The target is the putative primary metabolism protein HVA1 from Cryptococcaceae: MSVQDKQGQNINVGDTVYTPYRGGKHEGQVADIVTTKEEAAEKGVKNPPKVLFTDQNNKDVAHNPGTLTDLDKQK

The starting binder is an antibody Fv: VH: EVQLVESGGGLVRPGRSLRLSCTVSGFTVSTSSMSWVRQAPGKGLEWISFIKNIGGRETKEYAASVKGRFTISRDDSKNIAYLQMNSLKTEDTAVYYCTRLILTGGEDNSSYGMEVWGQGTTVTVSS VL: DIQMTQSPSSLSASVGDRVTITCRTSQDIYEDLAWYQQKPGKAPKLLIFDATSLETGVPSRFSGSGSGTVFTLTISSLQPEDFAAYYCQQSYSDAYTFGQGTRLEIK

Predicted complex (target, then binder):
Amino acid sequence: MSVQDKQGQNINVGDTVYTPYRGGKHEGQVADIVTTKEEAAEKGVKNPPKVLFTDQNNKDVAHNPGTLTDLDKQK
Amino acid sequence: EVQLVESGGGLVRPGRSLRLSCTVSGFTVSTSSMSWVRQAPGKGLEWISFIKNIGGRETKEYAASVKGRFTISRDDSKNIAYLQMNSLKTEDTAVYYCTRLILTGGEDNSSYGMEVWGQGTTVTVSS
Amino acid sequence: DIQMTQSPSSLSASVGDRVTITCRTSQDIYEDLAWYQQKPGKAPKLLIFDATSLETGVPSRFSGSGSGTVFTLTISSLQPEDFAAYYCQQSYSDAYTFGQGTRLEIK
């Protein structure tokens, strides 16, 4: 099942995604997309669906797909 | 069923070493984040170390009280996390818990919680 | 390290009472706060994550609130099984810290 960014673009593993976060930003390449409760439990993540990536500060983050901008899908 | 079981605790003299093991079932250590927390007798909880892992990249951190003496690690083939404790001191006396860190990420939030805890193993450092 | 200060350190209350425990932090941690319950001789149990989200299986009489530097855990109608120690914990920094704990005794 595909997940879509805030503009309706499909998010793929390896895409660069971005969101503003706490006066700064989270930006990085998608490492995984979890969409089911079983996947989320295996990966140690709450409340699917989630897009998992490592941000620009090497922190692991999980964001709801609809909060992200897929930078590889911009004009 | 998710389960964590600690082992390796015991009585040791100051200056010696112990290795604690956390045997994991119900999830894979190699793709998960793990932590150690201790509790001295009659005291509160103290975080000791974590090993975080997403996409095969790991990062480790330690509380100031143990940095340089303790090492967190894992053996992916056995599904075990370890805490190597060197140069033990009497103030290291505690019950040691392993925990699974879960990335709790809300809609606009990305943080961790310790969702699953083992029952603990007791380390006593005494001369 | 981020200092986490709980108040009160202990309290006694009766079954049916509303109980509030406060956690204050030495710096802004946004919502990166969890609450744990620990009964004597047992491992801690996660109650609340992300400051306000109830963990699965936790009774709805527990609730969390706050953001920034002041957080509260509320038990709306105290039950006998709620006699325990309670701890707040931040995951904002990579040097996780716990509050010193609050012991709740049933009168």

The site mixes charged side chains with exposed backbone. The heavy-chain CDR-H3 loop lies along target G44, V45 and K46 and reaches V61 and A62, while acidic light-chain residues pair with target R22, K46 and K59. Numbering runs sequentially along each chain. The structures and binding effects described here, however plausible, are computed rather than measured.

Q: Could heavy-chain R100K/G106N with light-chain D94T cost the starting binder some of its grip?

A: Yes, the predicted grip loosens. Heavy-chain R100 hydrogen-bonds to the backbone of target A41 and E42, whereas lysine reaches only A41. Light-chain T94 loses the salt bridge to target K59, and heavy-chain N106 merely grazes target A62. Either loss may matter, and the variant is dropped.

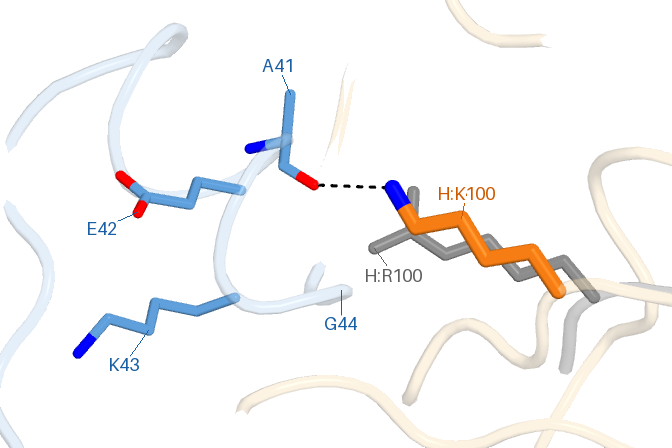
Heavy-chain R100K beside target A41 and E42, with the old side chain gray, the new one orange and target residues blue. Here and below, any dashes link polar atoms that lie close in one sampled model; only those that persist from model to model count as bonds in the text.

Q: Imagine the starting binder with only light-chain E31Y. How would its affinity compare?

A: Predicted affinity is roughly unchanged. Tyrosine rests against target R22 in place of a salt bridge, and light-chain D32 and D94 lose their bridges too. New hydrogen bonds from heavy-chain T31 to target E42 may compensate. A tie is not carried forward.

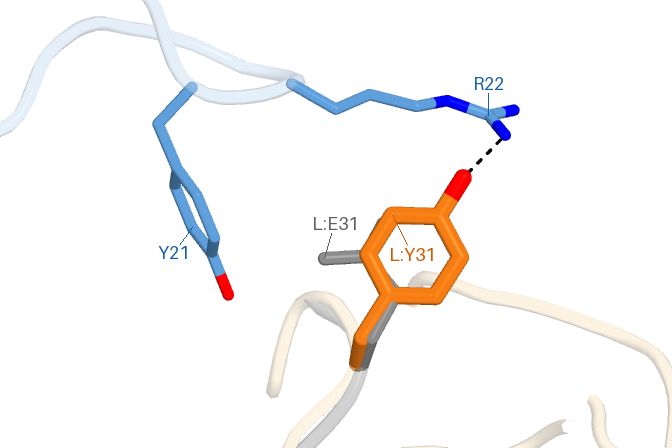
Light-chain E31Y near target Y21 and R22, with the old binder laid onto the new pose.

Q: How does heavy-chain L103I/G105P/Y112R alter the interaction?

A: The predicted interaction is greatly diminished. Originally, heavy-chain L103 and G105 use their backbones to bond with target G44, K46 and K50, while heavy-chain Y112 brushes target D60. Proline restricts the backbone and could distort this loop, but the variant cannot be placed reliably, so the cause stays uncertain.

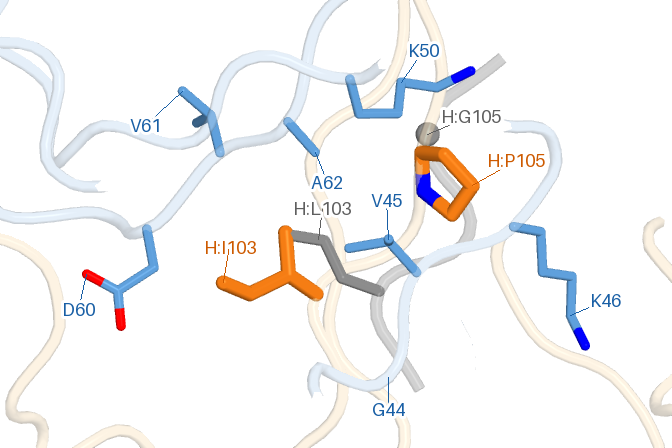
Heavy-chain L103I/G105P with target G44, K46, K50 and V61.

Q: Could heavy-chain I102F weaken the binder's hold?

A: No, the modelled hold stays about as before. Phenylalanine covers target G44, V45 and K46 just as isoleucine does, suggesting that this loop accepts extra bulk without rewarding it.

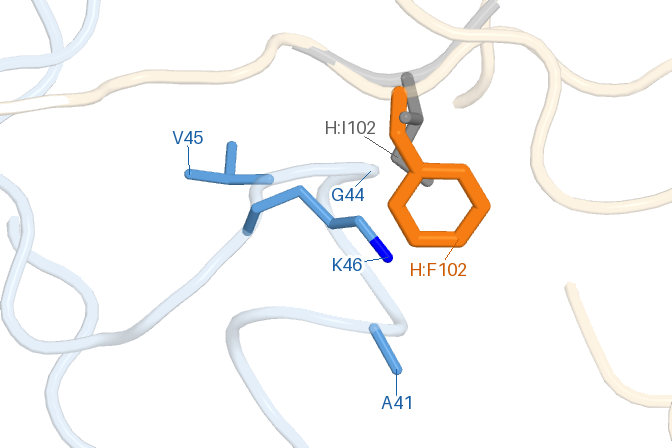
Heavy-chain I102F against target G44, V45 and K46.

Q: Suppose the starting binder takes heavy-chain T104D/N109H and light-chain F49L. Where would its affinity stand?

A: Predicted affinity is higher, making this the best design so far. Heavy-chain D104 keeps threonine's contact with target K46 and adds a hydrogen bond to N47 and a salt bridge to K50. Heavy-chain H109 gives up a hydrogen bond to target R22, and light-chain L49 still meets target K46. An acid between two lysines plausibly helps, though the three substitutions are not separated and all carry forward.

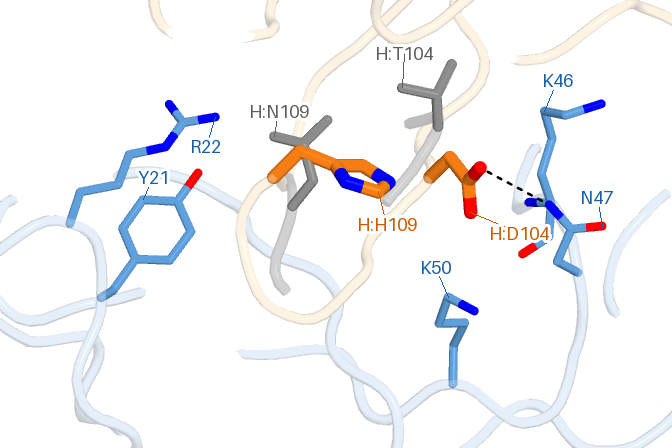
Heavy-chain T104D/N109H with target R22, K46, N47 and K50.

Q: What does heavy-chain I54S/R57T/D104W do to this new design's interaction?

A: It diminishes the computed interaction. Serine loses isoleucine's packing against target L52 and D60. Threonine loses the contacts that arginine makes in this design, including a salt bridge to target D60. Tryptophan stays against target K46 but bonds to neither N47 nor K50. Any of these could contribute.

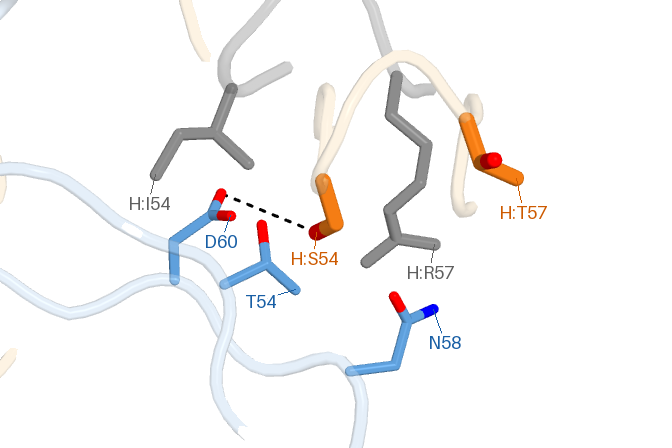
Heavy-chain I54S/R57T near target T54, N58 and D60, with the old binder overlaid on the new pose.

Q: Might heavy-chain Y112S loosen the grip?

A: Yes, the predicted grip loosens sharply. In the best design so far, tyrosine lies against target D60 and hydrogen-bonds to it. Serine also has a hydroxyl, but is apparently too short to make lasting contact.

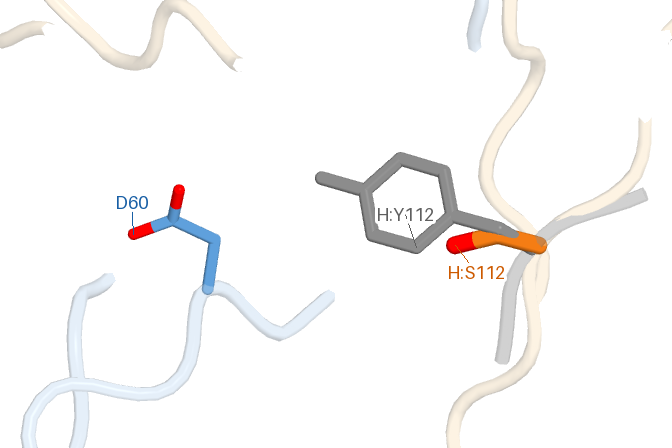
Heavy-chain Y112S beside target D60.

Q: Picture the best design so far with only heavy-chain D104E changed. How does affinity compare?

A: Predicted affinity is much lower. Glutamate keeps the charge and the contacts with target K46 and N47, but loses the salt bridge to K50. Its extra methylene probably misplaces the carboxylate, so length seems to matter alongside charge.

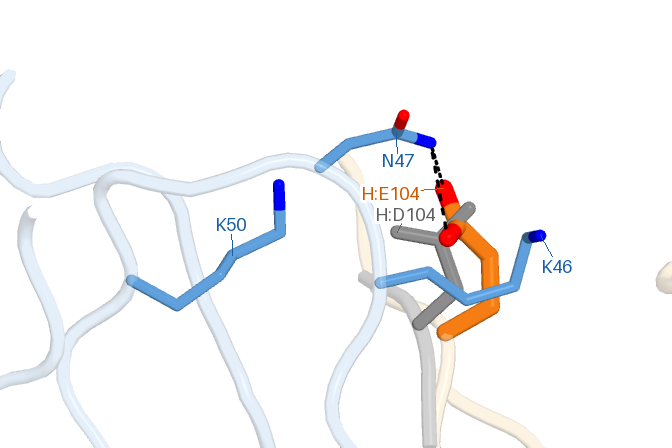
Heavy-chain D104E among target K46, N47 and K50.

Q: How does light-chain D94S affect the interaction?

A: The modelled interaction is diminished. Aspartate only skims target K59 here, and serine makes no lasting contact. That small difference explains little, though weaker electrostatic attraction or the loss of heavy-chain backbone bonds to target Y21 and R22 may contribute.

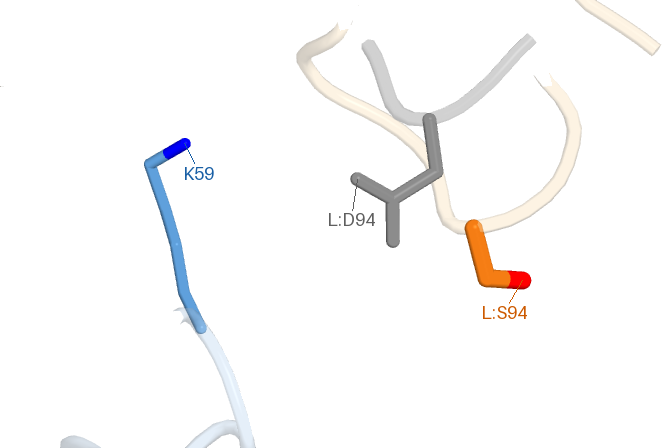
Light-chain D94S near target K59.

Q: Could light-chain E55Y cost the binder some grip?

A: Yes, the predicted grip weakens. Tyrosine lies against target K46 where glutamate forms a salt bridge. With no other contacts changing, the lysine appears to prefer a charged partner here.

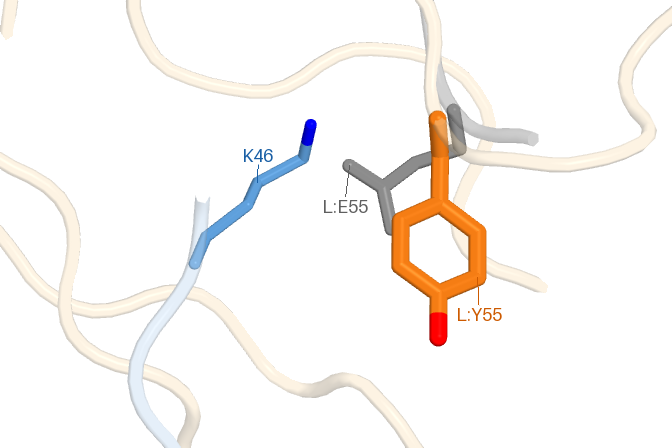
Light-chain E55Y beside target K46.

Q: Imagine heavy-chain I54T as the sole change to the best design so far. What happens to affinity?

A: Computed affinity is comparable. The smaller threonine still touches target D60 but leaves L52, so that hydrophobic contact alone seems to be worth little. Isoleucine stays.

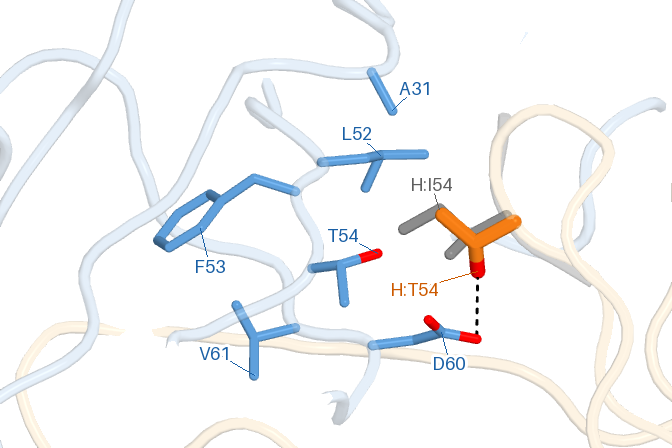
Heavy-chain I54T with target L52 and D60.

Q: How does heavy-chain S110N change the interaction?

A: The predicted interaction is enhanced, and the substitution joins the best design so far. Like serine, asparagine touches target V61 and bonds with Y21 and the A62 backbone. Elsewhere, heavy-chain I54 gains a backbone bond to target D60 while light-chain Y92 loses one to target K59. These contacts do not clearly explain the gain.

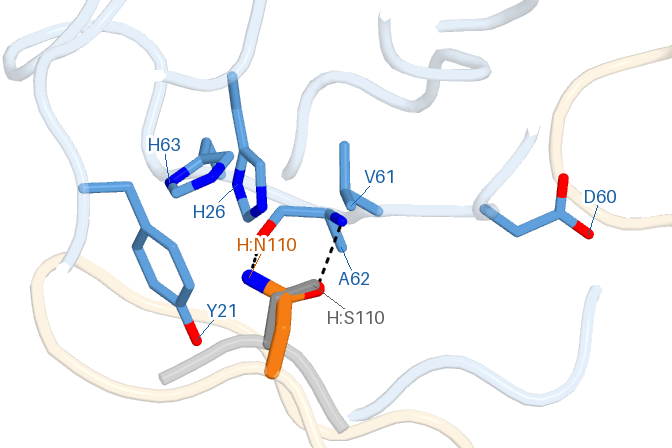
Heavy-chain S110N among target Y21, V61 and A62.

Q: Could heavy-chain I54E/L101I/G105P weaken the hold?

A: Yes, the modelled hold is far weaker. Glutamate gains a salt bridge to target K59, but abandons V45 and L52 and sits against the like-charged D60. Heavy-chain I101 loses a faint contact with target G44. Proline touches target K50 and A62 but lacks glycine's backbone bond to K50. Both variants containing G105P fare very poorly, which casts suspicion on it without isolating it.

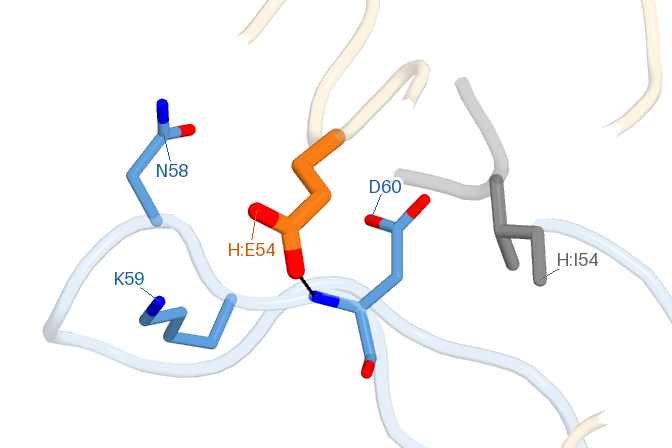
Heavy-chain I54E near target K59 and D60, with the old binder superimposed on the new pose.

Q: Suppose only light-chain Y30F is added to the best design so far. How would affinity compare?

A: Expected affinity is about the same. Either ring rests against target R22, so the hydroxyl appears dispensable.

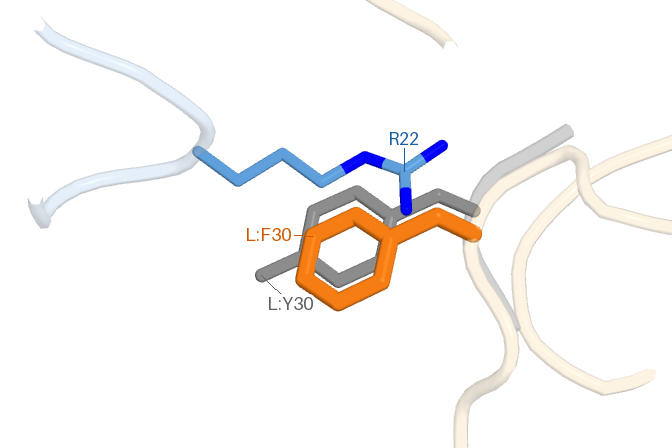
Light-chain Y30F beside target R22.

Q: What effect does light-chain Y92F have on the interaction?

A: It leaves the predicted interaction essentially unaltered. Both rings only graze target R22 and K59, so removing the hydroxyl probably disturbs little.

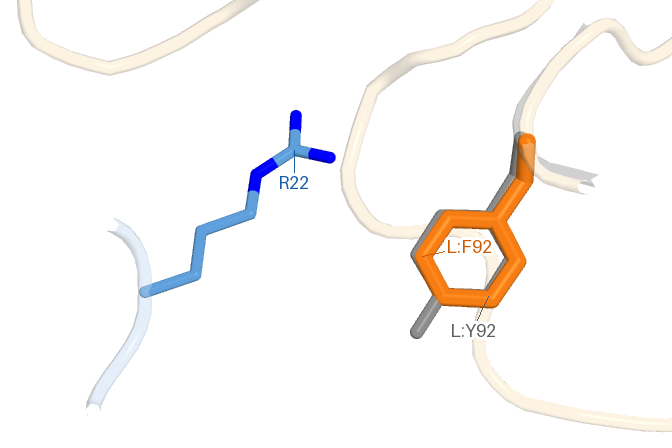
Light-chain Y92F near target R22.

Q: Might heavy-chain I54F cost the binder some grip?

A: No, the predicted grip tightens, and this becomes the best design so far. Phenylalanine keeps target L52 and D60 and adds F53 and V61, while giving up V45 and a backbone bond to D60. The broad ring likely covers these largely hydrophobic strand residues more fully. Heavy-chain E107 also gains hydrogen bonds to target N64 and T67.

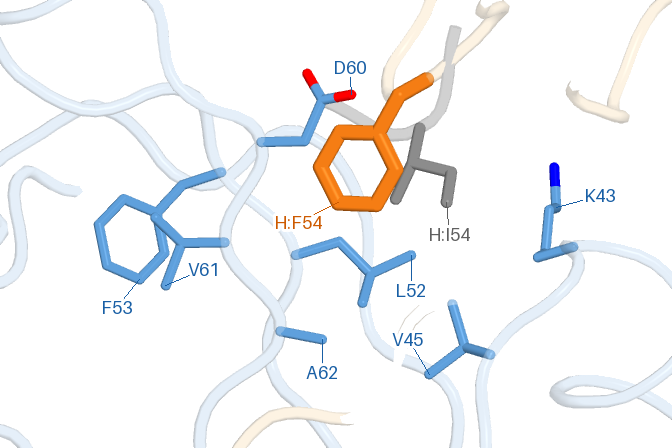
Heavy-chain I54F with target L52, F53, D60 and V61.

Q: Imagine that design with light-chain D32W. Where would its affinity stand?

A: Predicted affinity is much lower. Tryptophan trades the salt bridge with target R22 for contact with K59, and heavy-chain L103 loses its packing against target D60 and V61. The E31Y variant loses the same bridge at no net cost, so the ring's bulk may be the larger problem.

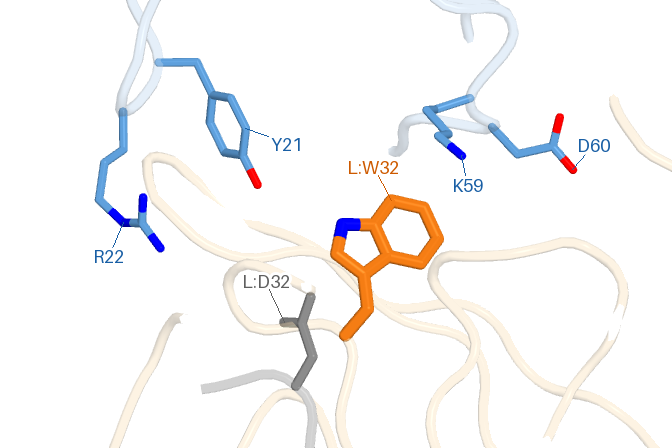
Light-chain D32W with target R22 and K59.

The best design overall carries heavy-chain I54F/T104D/N109H/S110N and light-chain F49L, and is predicted to bind far better than the start, with a confidently modelled interface: VH: EVQLVESGGGLVRPGRSLRLSCTVSGFTVSTSSMSWVRQAPGKGLEWISFIKNFGGRETKEYAASVKGRFTISRDDSKNIAYLQMNSLKTEDTAVYYCTRLILDGGEDHNSYGMEVWGQGTTVTVSS VL: DIQMTQSPSSLSASVGDRVTITCRTSQDIYEDLAWYQQKPGKAPKLLILDATSLETGVPSRFSGSGSGTVFTLTISSLQPEDFAAYYCQQSYSDAYTFGQGTRLEIK

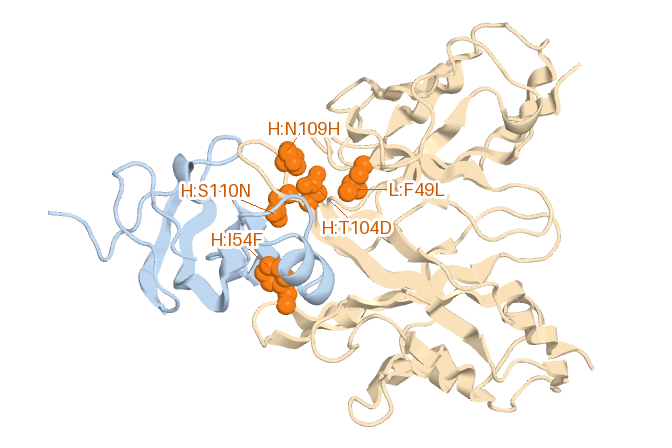
The final complex, with the target pale blue, the binder pale orange and the side chains that differ from the start as orange spheres.

The predictions favor an interface centered on heavy-chain CDR-H3, with a hydrophobic residue at 102 and backbone bonds from heavy-chain L103 and G105 to target G44, K46 and K50. In the heavy chain they also favor phenylalanine at 54 against the target's strands, asparagine at 110, and tyrosine at 112 reaching target D60. Aspartate is preferred at heavy-chain 104, beside target K46 and N47, although its bridge to K50 is absent from the final model.

In the light chain, they favor acids at 32, 55 and 94, near target R22, K46 and K59 respectively, while the hydroxyls at 30 and 92 are optional. They argue against lengthening heavy-chain 104, shrinking heavy-chain 112, neutralizing light-chain 55 or 94, and putting a bulky ring at light-chain 32. Proline at heavy-chain 105 also looks risky, though it appears only alongside other substitutions.